# Substitutions in an antibody Fv directed at a Williamsia DUF3263 protein

The target was a DUF3263 domain-containing protein from Williamsia, possibly a single domain of it. Its site centered on the C-terminal helix, where hydrophobic side chains lay beside arginines.

Target sequence: MFAMSLKPQQQQMVEFESHWYQFGGGPSDQIRERFGMPVRDFFAELNNIVDEEPPSSLNPHDVERMRGVIRRRLWLAS

Starting Fv: VH: QVQLVQSGAEVKKPGASVKVSCKAFGYNFTDYVMHWVRQAPGQGLEWVGWIYPNDGQTRYAQKFQGRVTMTRDTSISTAYMELSRLRSDDTAVYYCARFPVTELTGMDSWGQGTMVTVSS VL: DIQMTQSPSSVSASVGDRVTIACQASQYIKYALNWYQQRPGKAPQLLIYKASTLESGVPSRFSGSGSGTDFTLTINSLQPEDFATYYCQQDYTSRLTFGGGTKLEIK

Computed backbone of the complex, before any changes:
Amino acid sequence: MFAMSLKPQQQQMVEFESHWYQFGGGPSDQIRERFGMPVRDFFAELNNIVDEEPPSSLNPHDVERMRGVIRRRLWLAS
Amino acid sequence: QVQLVQSGAEVKKPGASVKVSCKAFGYNFTDYVMHWVRQAPGQGLEWVGWIYPNDGQTRYAQKFQGRVTMTRDTSISTAYMELSRLRSDDTAVYYCARFPVTELTGMDSWGQGTMVTVSS
Amino acid sequence: DIQMTQSPSSVSASVGDRVTIACQASQYIKYALNWYQQRPGKAPQLLIYKASTLESGVPSRFSGSGSGTDFTLTINSLQPEDFATYYCQQDYTSRLTFGGGTKLEIK
Repeated sequence: MFAMSLKPQQQQMVEFESHWYQFGGGPSDQIRERFGMPVRDFFAELNNIVDEEPPSSLNPHDVERMRGVIRRRLWLAS
Repeated sequence: QVQLVQSGAEVKKPGASVKVSCKAFGYNFTDYVMHWVRQAPGQGLEWVGWIYPNDGQTRYAQKFQGRVTMTRDTSISTAYMELSRLRSDDTAVYYCARFPVTELTGMDSWGQGTMVTVSS
Repeated sequence: DIQMTQSPSSVSASVGDRVTIACQASQYIKYALNWYQQRPGKAPQLLIYKASTLESGVPSRFSGSGSGTDFTLTINSLQPEDFATYYCQQDYTSRLTFGGGTKLEIK
């Protein structure tokens, strides 16, 4: 499902958010702790990744829902 | 159904602080960003900042950074804006306005406004 | 921050006229542009969001267009109740900015 050029951390980010998007997105403290980055950077990178290669494990409706949550969280963090 | 009800008019002296409240009715308070927008007499709209009641995150216009604090009390669905070190050019009507971040559809509900007058 | 420039600052027109108000962003904002109407002594009301989508209950004589940096609000058959000030506002970033406003006077 993930792009073949994704780094291991990027794959972990997509997997993490694939679980969390239905709950409004990954908790800020878990993002900082697990990925070592600011929330803004996490969702900015994830926004780019999912635009290029949406998770194949999700149907198109759920992909669009995931993108919506990512954009919202990025907007809030920007 | 959706209604935002603000606290009453305030008269303050320069150097004082003011705290305006905005109570939300008819929707899930924690799901929408609350903006504060002011309007000096005869002037245009000026964005002051927002608070996201879900987690308390805030963003302020640069002009107000260091003088404004936005808070909320989710148990009573109320947002607050406090502006300190008031000066005469802070005289304005202060509005709260709800913003749905899931669809980014604009400020679709506004409070009635709170007049804050700063005079010596 | 993104500057929003409205023109004209005021306009006088007659009932039945077509009025166009312009709004220009200092940088690309895609479609993240909202329009508000403010009648004297009242809070603003949302008219249009995402550049061209009418808010529920807004008469069809109002329309919005544009993308990128240049946007317009058009009132196709001006009515007496349209006497108001109109504001554009961008929400492309979470640091929102309003245009300076356009006061519409009905003759």

All structures and binding outcomes were computed, and none was tested experimentally. HC and LC mark the binder's heavy and light chain residues, numbered sequentially along each chain; residues without these labels belong to the target.

Initially, the third complementarity-determining regions (CDR-H3 and CDR-L3) surrounded target Trp75, while CDR-H2 engaged Trp75, Leu76 and Ser78. This design was the first lead.

## HC Y52R, HC L104I and LC L96K

Combining HC Y52R, HC L104I and LC L96K gave a large predicted regression from the starting design. HC Tyr52 had rested against Leu76, and both leucines against Trp75. The mutant could not be placed reliably. Two positive charges beside hydrophobic groups may have been costly, although no substitution was tested alone.

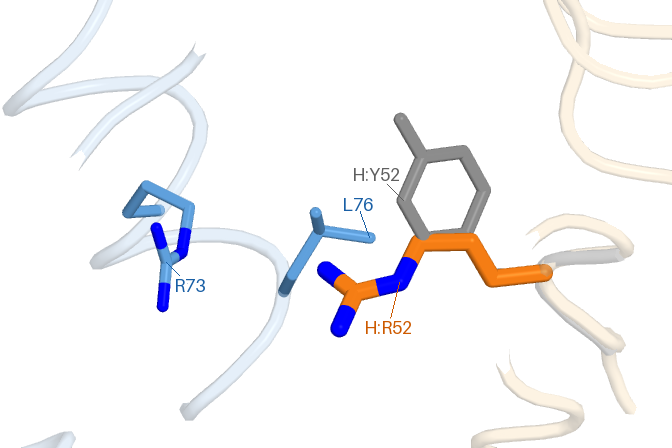
HC Y52R overlaid on the earlier pose near target Arg73 and Leu76, with the old side chain gray, the new orange and target residues blue. Only one of the repeated predictions is pictured each time, with dashes for its possible hydrogen bonds; some don't hold up in repeat predictions, and the text doesn't count them.

## HC R59W

Introduced into the current lead, HC R59W greatly loosened predicted binding. This CDR-H2 arginine had hydrogen-bonded to the backbone of Leu76 and Ser78, and no dependable pose remained. A rigid indole probably could not reproduce its reach and multiple donors.

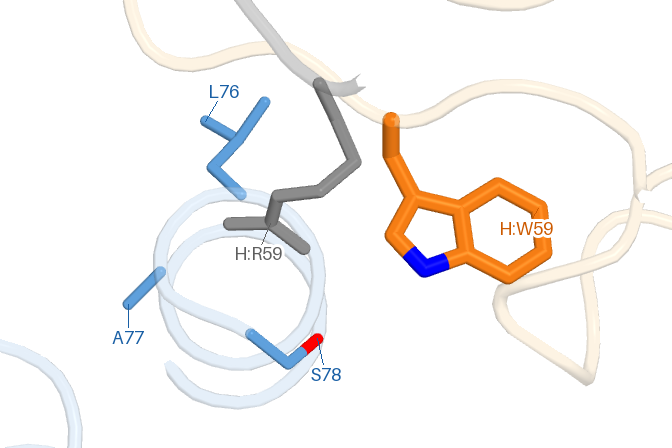
HC R59W beside target Leu76, Ala77 and Ser78.

## HC N54Q and HC F99M

Carrying HC N54Q and HC F99M, the mutant was predicted to bind far more strongly and became the current lead. In CDR-H2, HC Asn54 had lacked a stable contact, whereas the longer glutamine lay against Pro27 and hydrogen-bonded to Ser28. In CDR-H3, flexible methionine kept phenylalanine's contact with Trp75 and added Arg72.

The binder also shifted, bringing HC Val33 onto Leu76 and HC Asp55 onto Ser28. The broader footprint plausibly explained the gain, which belonged to the pair jointly.

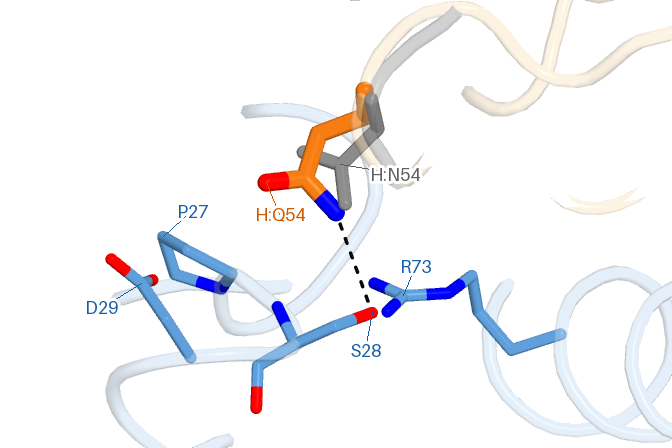
HC N54Q near target Pro27, Ser28, Asp29 and Arg73, with the old binder overlaid on the new pose.

## HC Q57W and HC V101M

HC Q57W with HC V101M was a predicted step back from the current lead. Tryptophan exchanged a CDR-H2 hydrogen bond to the Leu76 backbone for packing against Val39, Leu76 and Ala77. In CDR-H3, methionine retained Arg72 and Arg73 but traded Gly24 for Leu76, and HC Asp55 no longer packed against Ser28. The new nonpolar contacts apparently did not repay these losses.

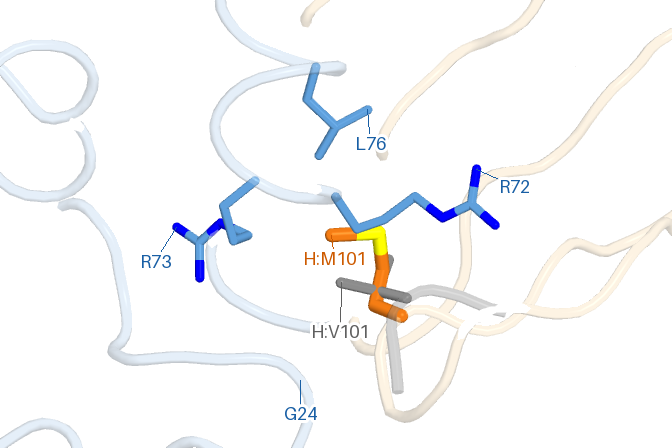
HC V101M among target Gly24, Arg72, Arg73 and Leu76.

## HC Y52F, HC Q57L and LC S94T

Built into the current lead, HC Y52F, HC Q57L and LC S94T roughly preserved predicted binding and were not retained. Phenylalanine still met Arg73 and Leu76, suggesting that the tyrosine hydroxyl was dispensable, and threonine still met Trp75. Leucine lost the bond to the Leu76 backbone and only grazed Leu76 and Ala77. HC Thr102 left Phe23, but a new backbone hydrogen bond from LC Tyr92 to Trp75 may have compensated.

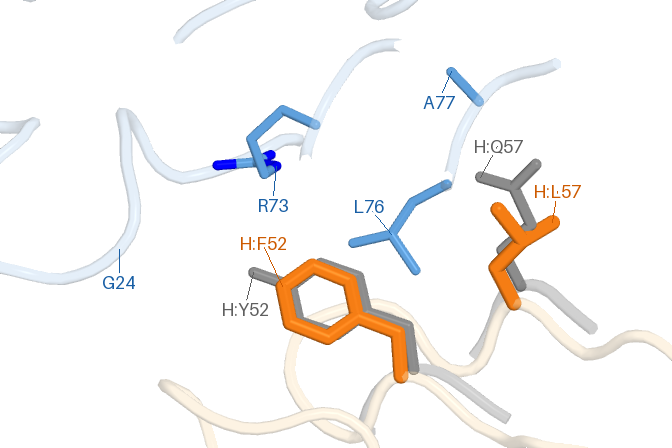
HC Y52F and HC Q57L near target Gly24, Arg73, Leu76 and Ala77.

## HC D55N, HC P100E and HC E103Q

With HC D55N, HC P100E and HC E103Q, the Fv was expected to bind far more weakly than the current lead. HC Asp55 had hydrogen-bonded to Ser28 and the two CDR-H3 residues had brushed Arg72; none of the replacements held a steady contact. The pose moved, adding contacts with Gly68, Trp75 and the Leu76 backbone but separating HC Gln54 from Pro27 and Ser28, and HC Val33 from Leu76. Release of the Ser28 region probably contributed.

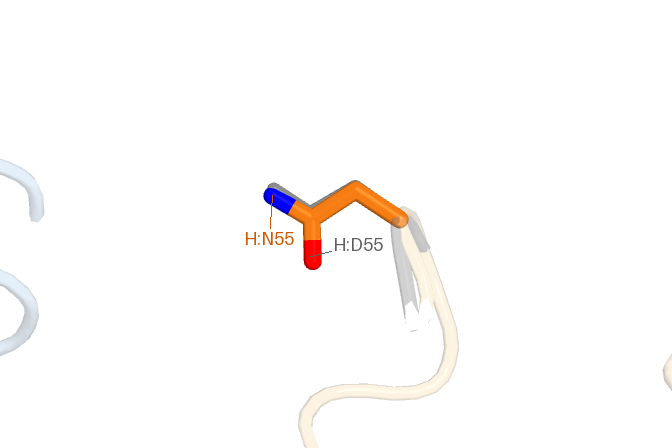
HC D55N, with the old binder overlaid on the new pose.

## HC R59Y, LC Y31H and LC S94T

HC R59Y, LC Y31H and LC S94T together caused a large predicted setback, leaving no trustworthy pose. HC Arg59 had bonded to the Ser78 backbone and LC Ser94 had touched Trp75, while LC Tyr31 in CDR-L1 had no lasting contact. Because LC S94T had been tolerated in another combination, losing the arginine was the likeliest cause.

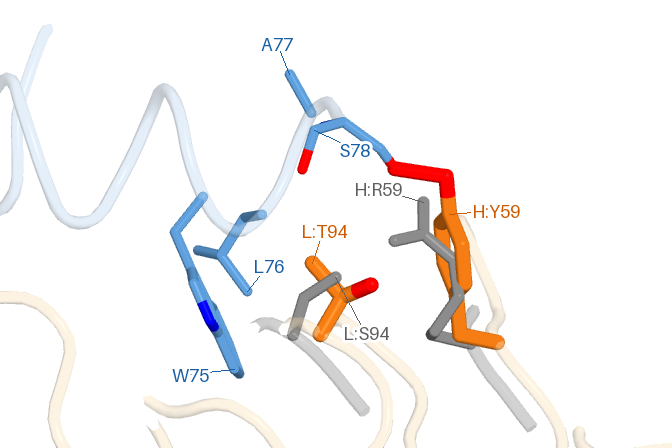
LC S94T and HC R59Y beside target Trp75 through Ser78.

## HC V101Y

Placed alone in the current lead, HC V101Y weakened predicted binding. Tyrosine kept valine's contacts with Gly24 and Arg72, exchanged Arg73 for Leu76 and hydrogen-bonded to the Gly24 backbone. Other contacts formed along the helix, but HC Gln54 lost Pro27 and Ser28, and HC Val33 lost Leu76. The large ring seemed to fit at the expense of other parts of the interface.

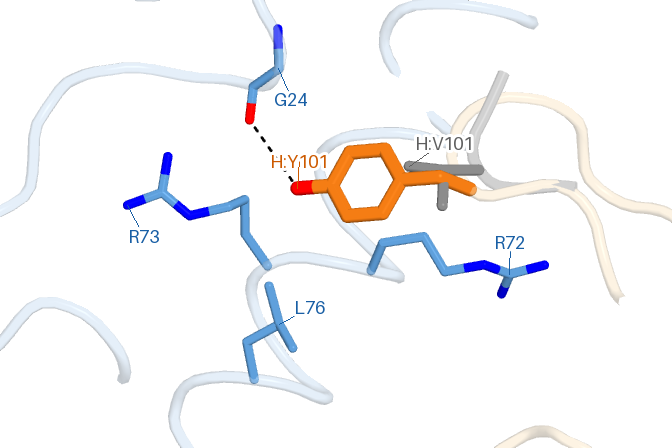
HC V101Y near target Gly24, Arg72, Arg73 and Leu76, with the old binder overlaid on the new pose.

## HC E103I

Bearing HC E103I, the mutant was modeled as a weaker binder than the current lead. The CDR-H3 glutamate had only skimmed Arg72; isoleucine made no persistent contact, and HC Gln54 lost its packing against Pro27. A negative charge near the arginine-rich helix may have helped without close contact.

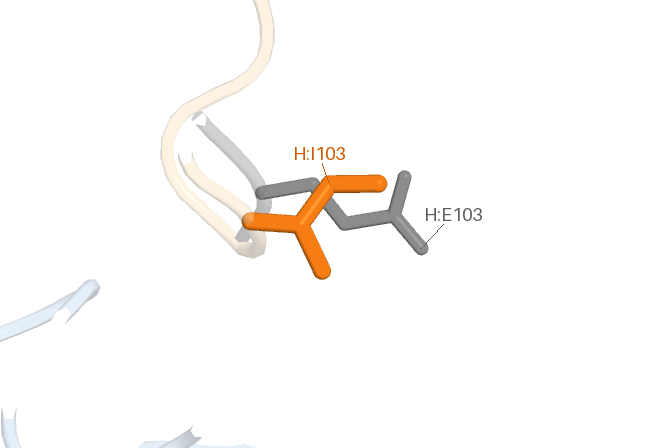
The HC E103I substitution in close-up.

## HC R59S and LC S94Y

HC R59S with LC S94Y was a severe predicted regression, and no reliable complex emerged. Serine was probably too short to replace arginine's bond to the Ser78 backbone, while tyrosine may have crowded Trp75, where the small LC Ser94 had fitted.

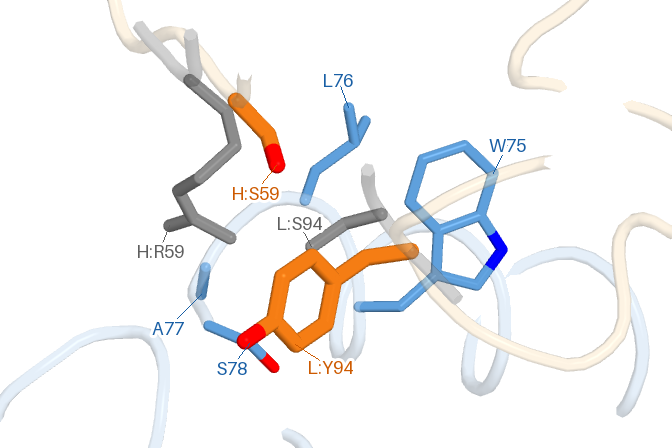
LC S94Y and HC R59S beside target Trp75 through Ser78.

## HC W50S and LC T93V

Engineered into the current lead, HC W50S and LC T93V sharply reduced predicted binding and left the pose uncertain. HC Trp50 in CDR-H2 had covered both Trp75 and Leu76, a surface serine could hardly supply. LC Thr93 had bonded to Trp75 through its backbone, which valine shares, so the missing indole was the more plausible cause.

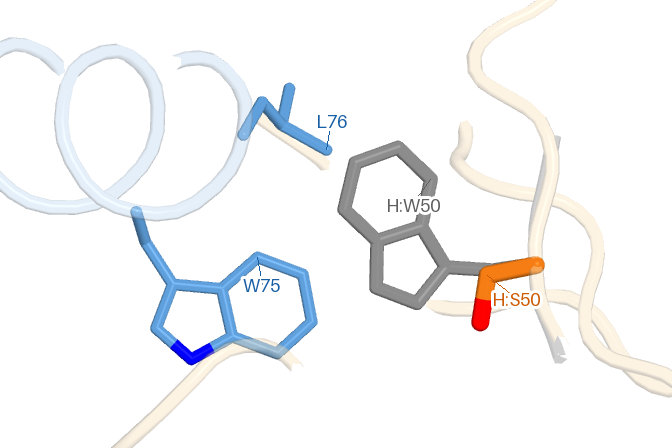
HC W50S overlaid on the earlier pose near target Trp75 and Leu76.

## HC D31G

Carrying HC D31G, the Fv was predicted to bind more strongly and became the current lead. Aspartate and glycine alike only grazed Phe23 from CDR-H1, so local contacts did not explain the gain. Elsewhere, HC Arg59 regained its bond to the Leu76 backbone, suggesting an indirect effect.

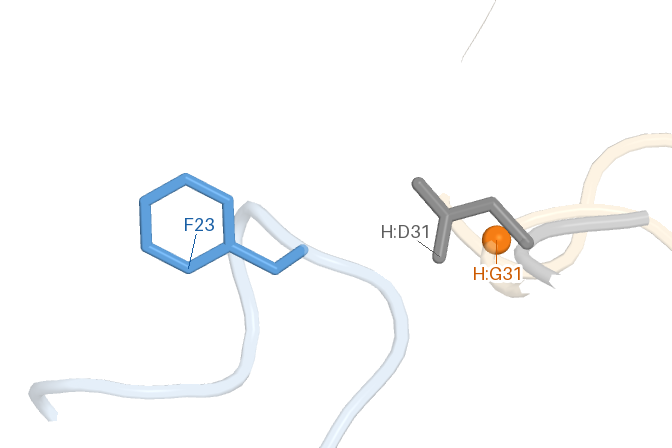
HC D31G near target Phe23.

## HC G31I, HC T105I and LC T93I

HC G31I, HC T105I and LC T93I brought essentially no predicted change and were not carried forward. HC Ile31 met Phe23 more fully than glycine had, while LC Ser94 lost its hydrogen bond to Ser78. HC Ile105 and LC Ile93 kept the threonines' bonds to Arg72 and Trp75, respectively, presumably because these used the binder's main chain.

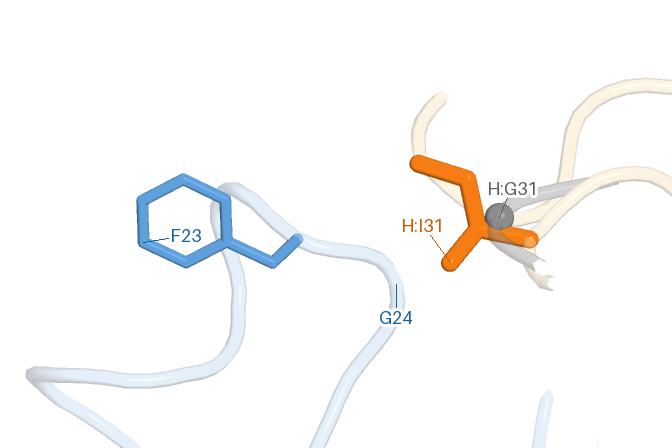
HC G31I near target Phe23 and Gly24.

## HC V101Q, LC Y92V and LC S94L

Added to the current lead, HC V101Q, LC Y92V and LC S94L greatly weakened predicted binding, and the mutant had no credible placement. HC Val101 had nestled against Gly24, Arg72 and Arg73, LC Tyr92 had brushed Trp75, and LC Ser94 had touched Trp75 and bonded to Ser78. Larger side chains at HC 101 and LC 94 may have disrupted both close fits.

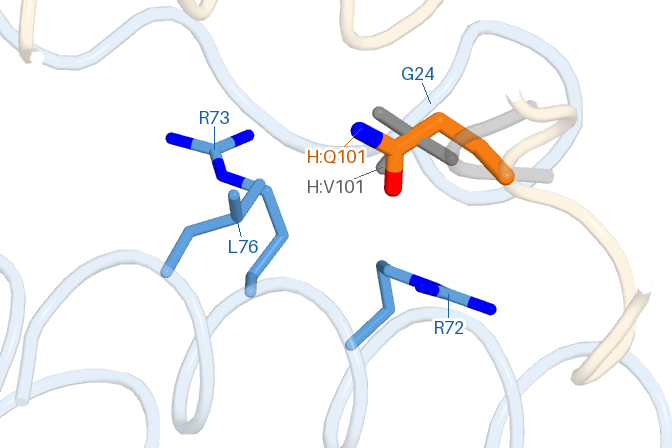
HC V101Q among target Gly24, Arg72, Arg73 and Leu76.

## HC R59K

With HC R59K, the mutant was expected to bind about as well as the current lead, which stayed unchanged. Lysine retained the bond to the Ser78 backbone but not that to Leu76. Set against the tryptophan, tyrosine and serine mutants, this suggested that a long, positively charged donor was what mattered.

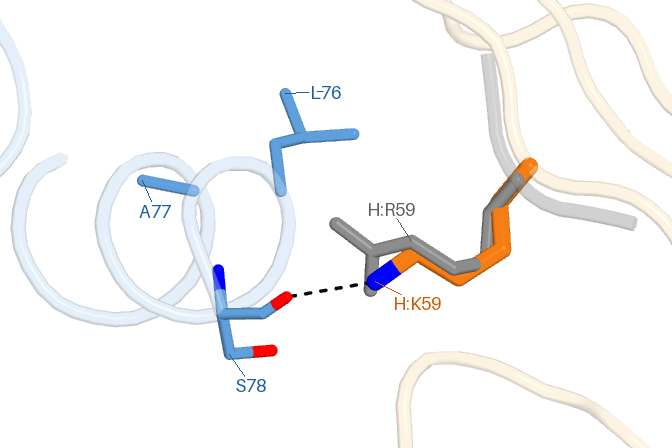
HC R59K beside target Leu76, Ala77 and Ser78.

## HC Q54N and LC S94G

HC Q54N with LC S94G produced a large predicted decline, with no dependable pose. The shorter amide probably fell short of Pro27 and Ser28, while glycine lacked the side chain that had met Trp75 and Ser78. The starting design had held a pose with HC Asn54, so that reversion was unlikely to be the whole explanation.

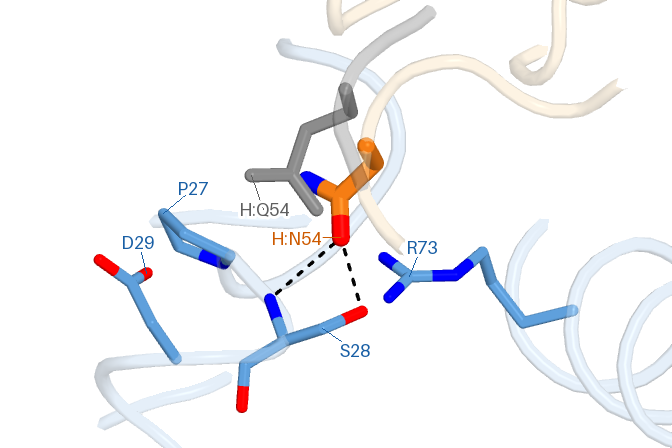
HC Q54N near target Pro27, Ser28, Asp29 and Arg73.

## HC N28I, HC L104W and LC Y92E

Introduced together, HC N28I, HC L104W and LC Y92E tightened predicted binding relative to the current lead and were retained. In CDR-H3, tryptophan kept leucine's contacts with Arg71 and Arg72 and exchanged Gly68 for Trp75. HC 28 and LC 92 remained marginal neighbors of Phe23 and Trp75, respectively. An indole suits both arginine and aromatic partners, and glutamate may have complemented the basic helix, but their contributions were not separated.

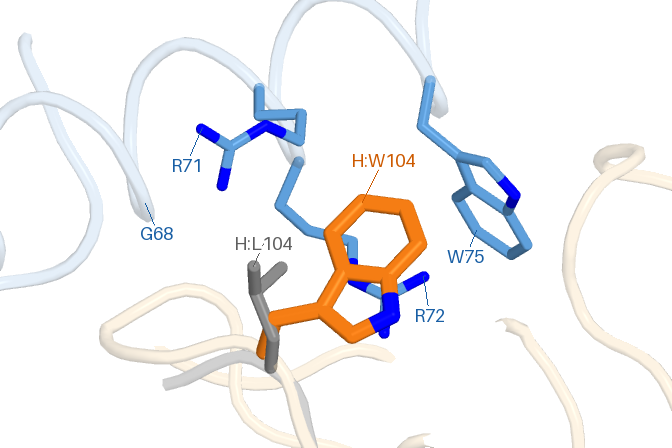
HC L104W near target Gly68, Arg71, Arg72 and Trp75.

## The resulting design

The best design carried HC N28I, HC D31G, HC N54Q, HC F99M, HC L104W and LC Y92E. Its interface was modeled with confidence, and its predicted binding far exceeded that of the start.

Final Fv: VH: QVQLVQSGAEVKKPGASVKVSCKAFGYIFTGYVMHWVRQAPGQGLEWVGWIYPQDGQTRYAQKFQGRVTMTRDTSISTAYMELSRLRSDDTAVYYCARMPVTEWTGMDSWGQGTMVTVSS VL: DIQMTQSPSSVSASVGDRVTIACQASQYIKYALNWYQQRPGKAPQLLIYKASTLESGVPSRFSGSGSGTDFTLTINSLQPEDFATYYCQQDETSRLTFGGGTKLEIK

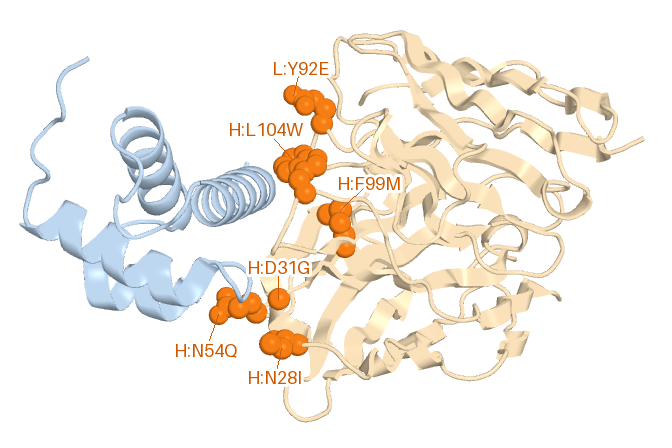
The final complex, with the target pale blue, the binder pale orange and substituted side chains as orange spheres.

The predictions favored enclosing target Trp75 and Leu76 with aromatic residues at HC 50, 52 and 104, supported by nonpolar HC Val33, HC Met99 and LC Leu96. Around this core they favored arginine or lysine at HC 59 for the target's terminal backbone, HC Gln54 and HC Asp55 for Ser28, compact valine at HC 101, and a small hydroxyl-bearing residue at LC 94. Acidic groups appeared to suit Arg72, which formed a salt bridge with LC Asp91.

HC 105 and LC 93, which bonded through their backbones, accepted isoleucine. Single substitutions argued against bulky aromatics at HC 59 or HC 101 and against a hydrophobic replacement for HC Glu103. Combined mutants argued, less directly, against placing positive charges in the core, shrinking HC Trp50, or greatly changing the size of LC Ser94.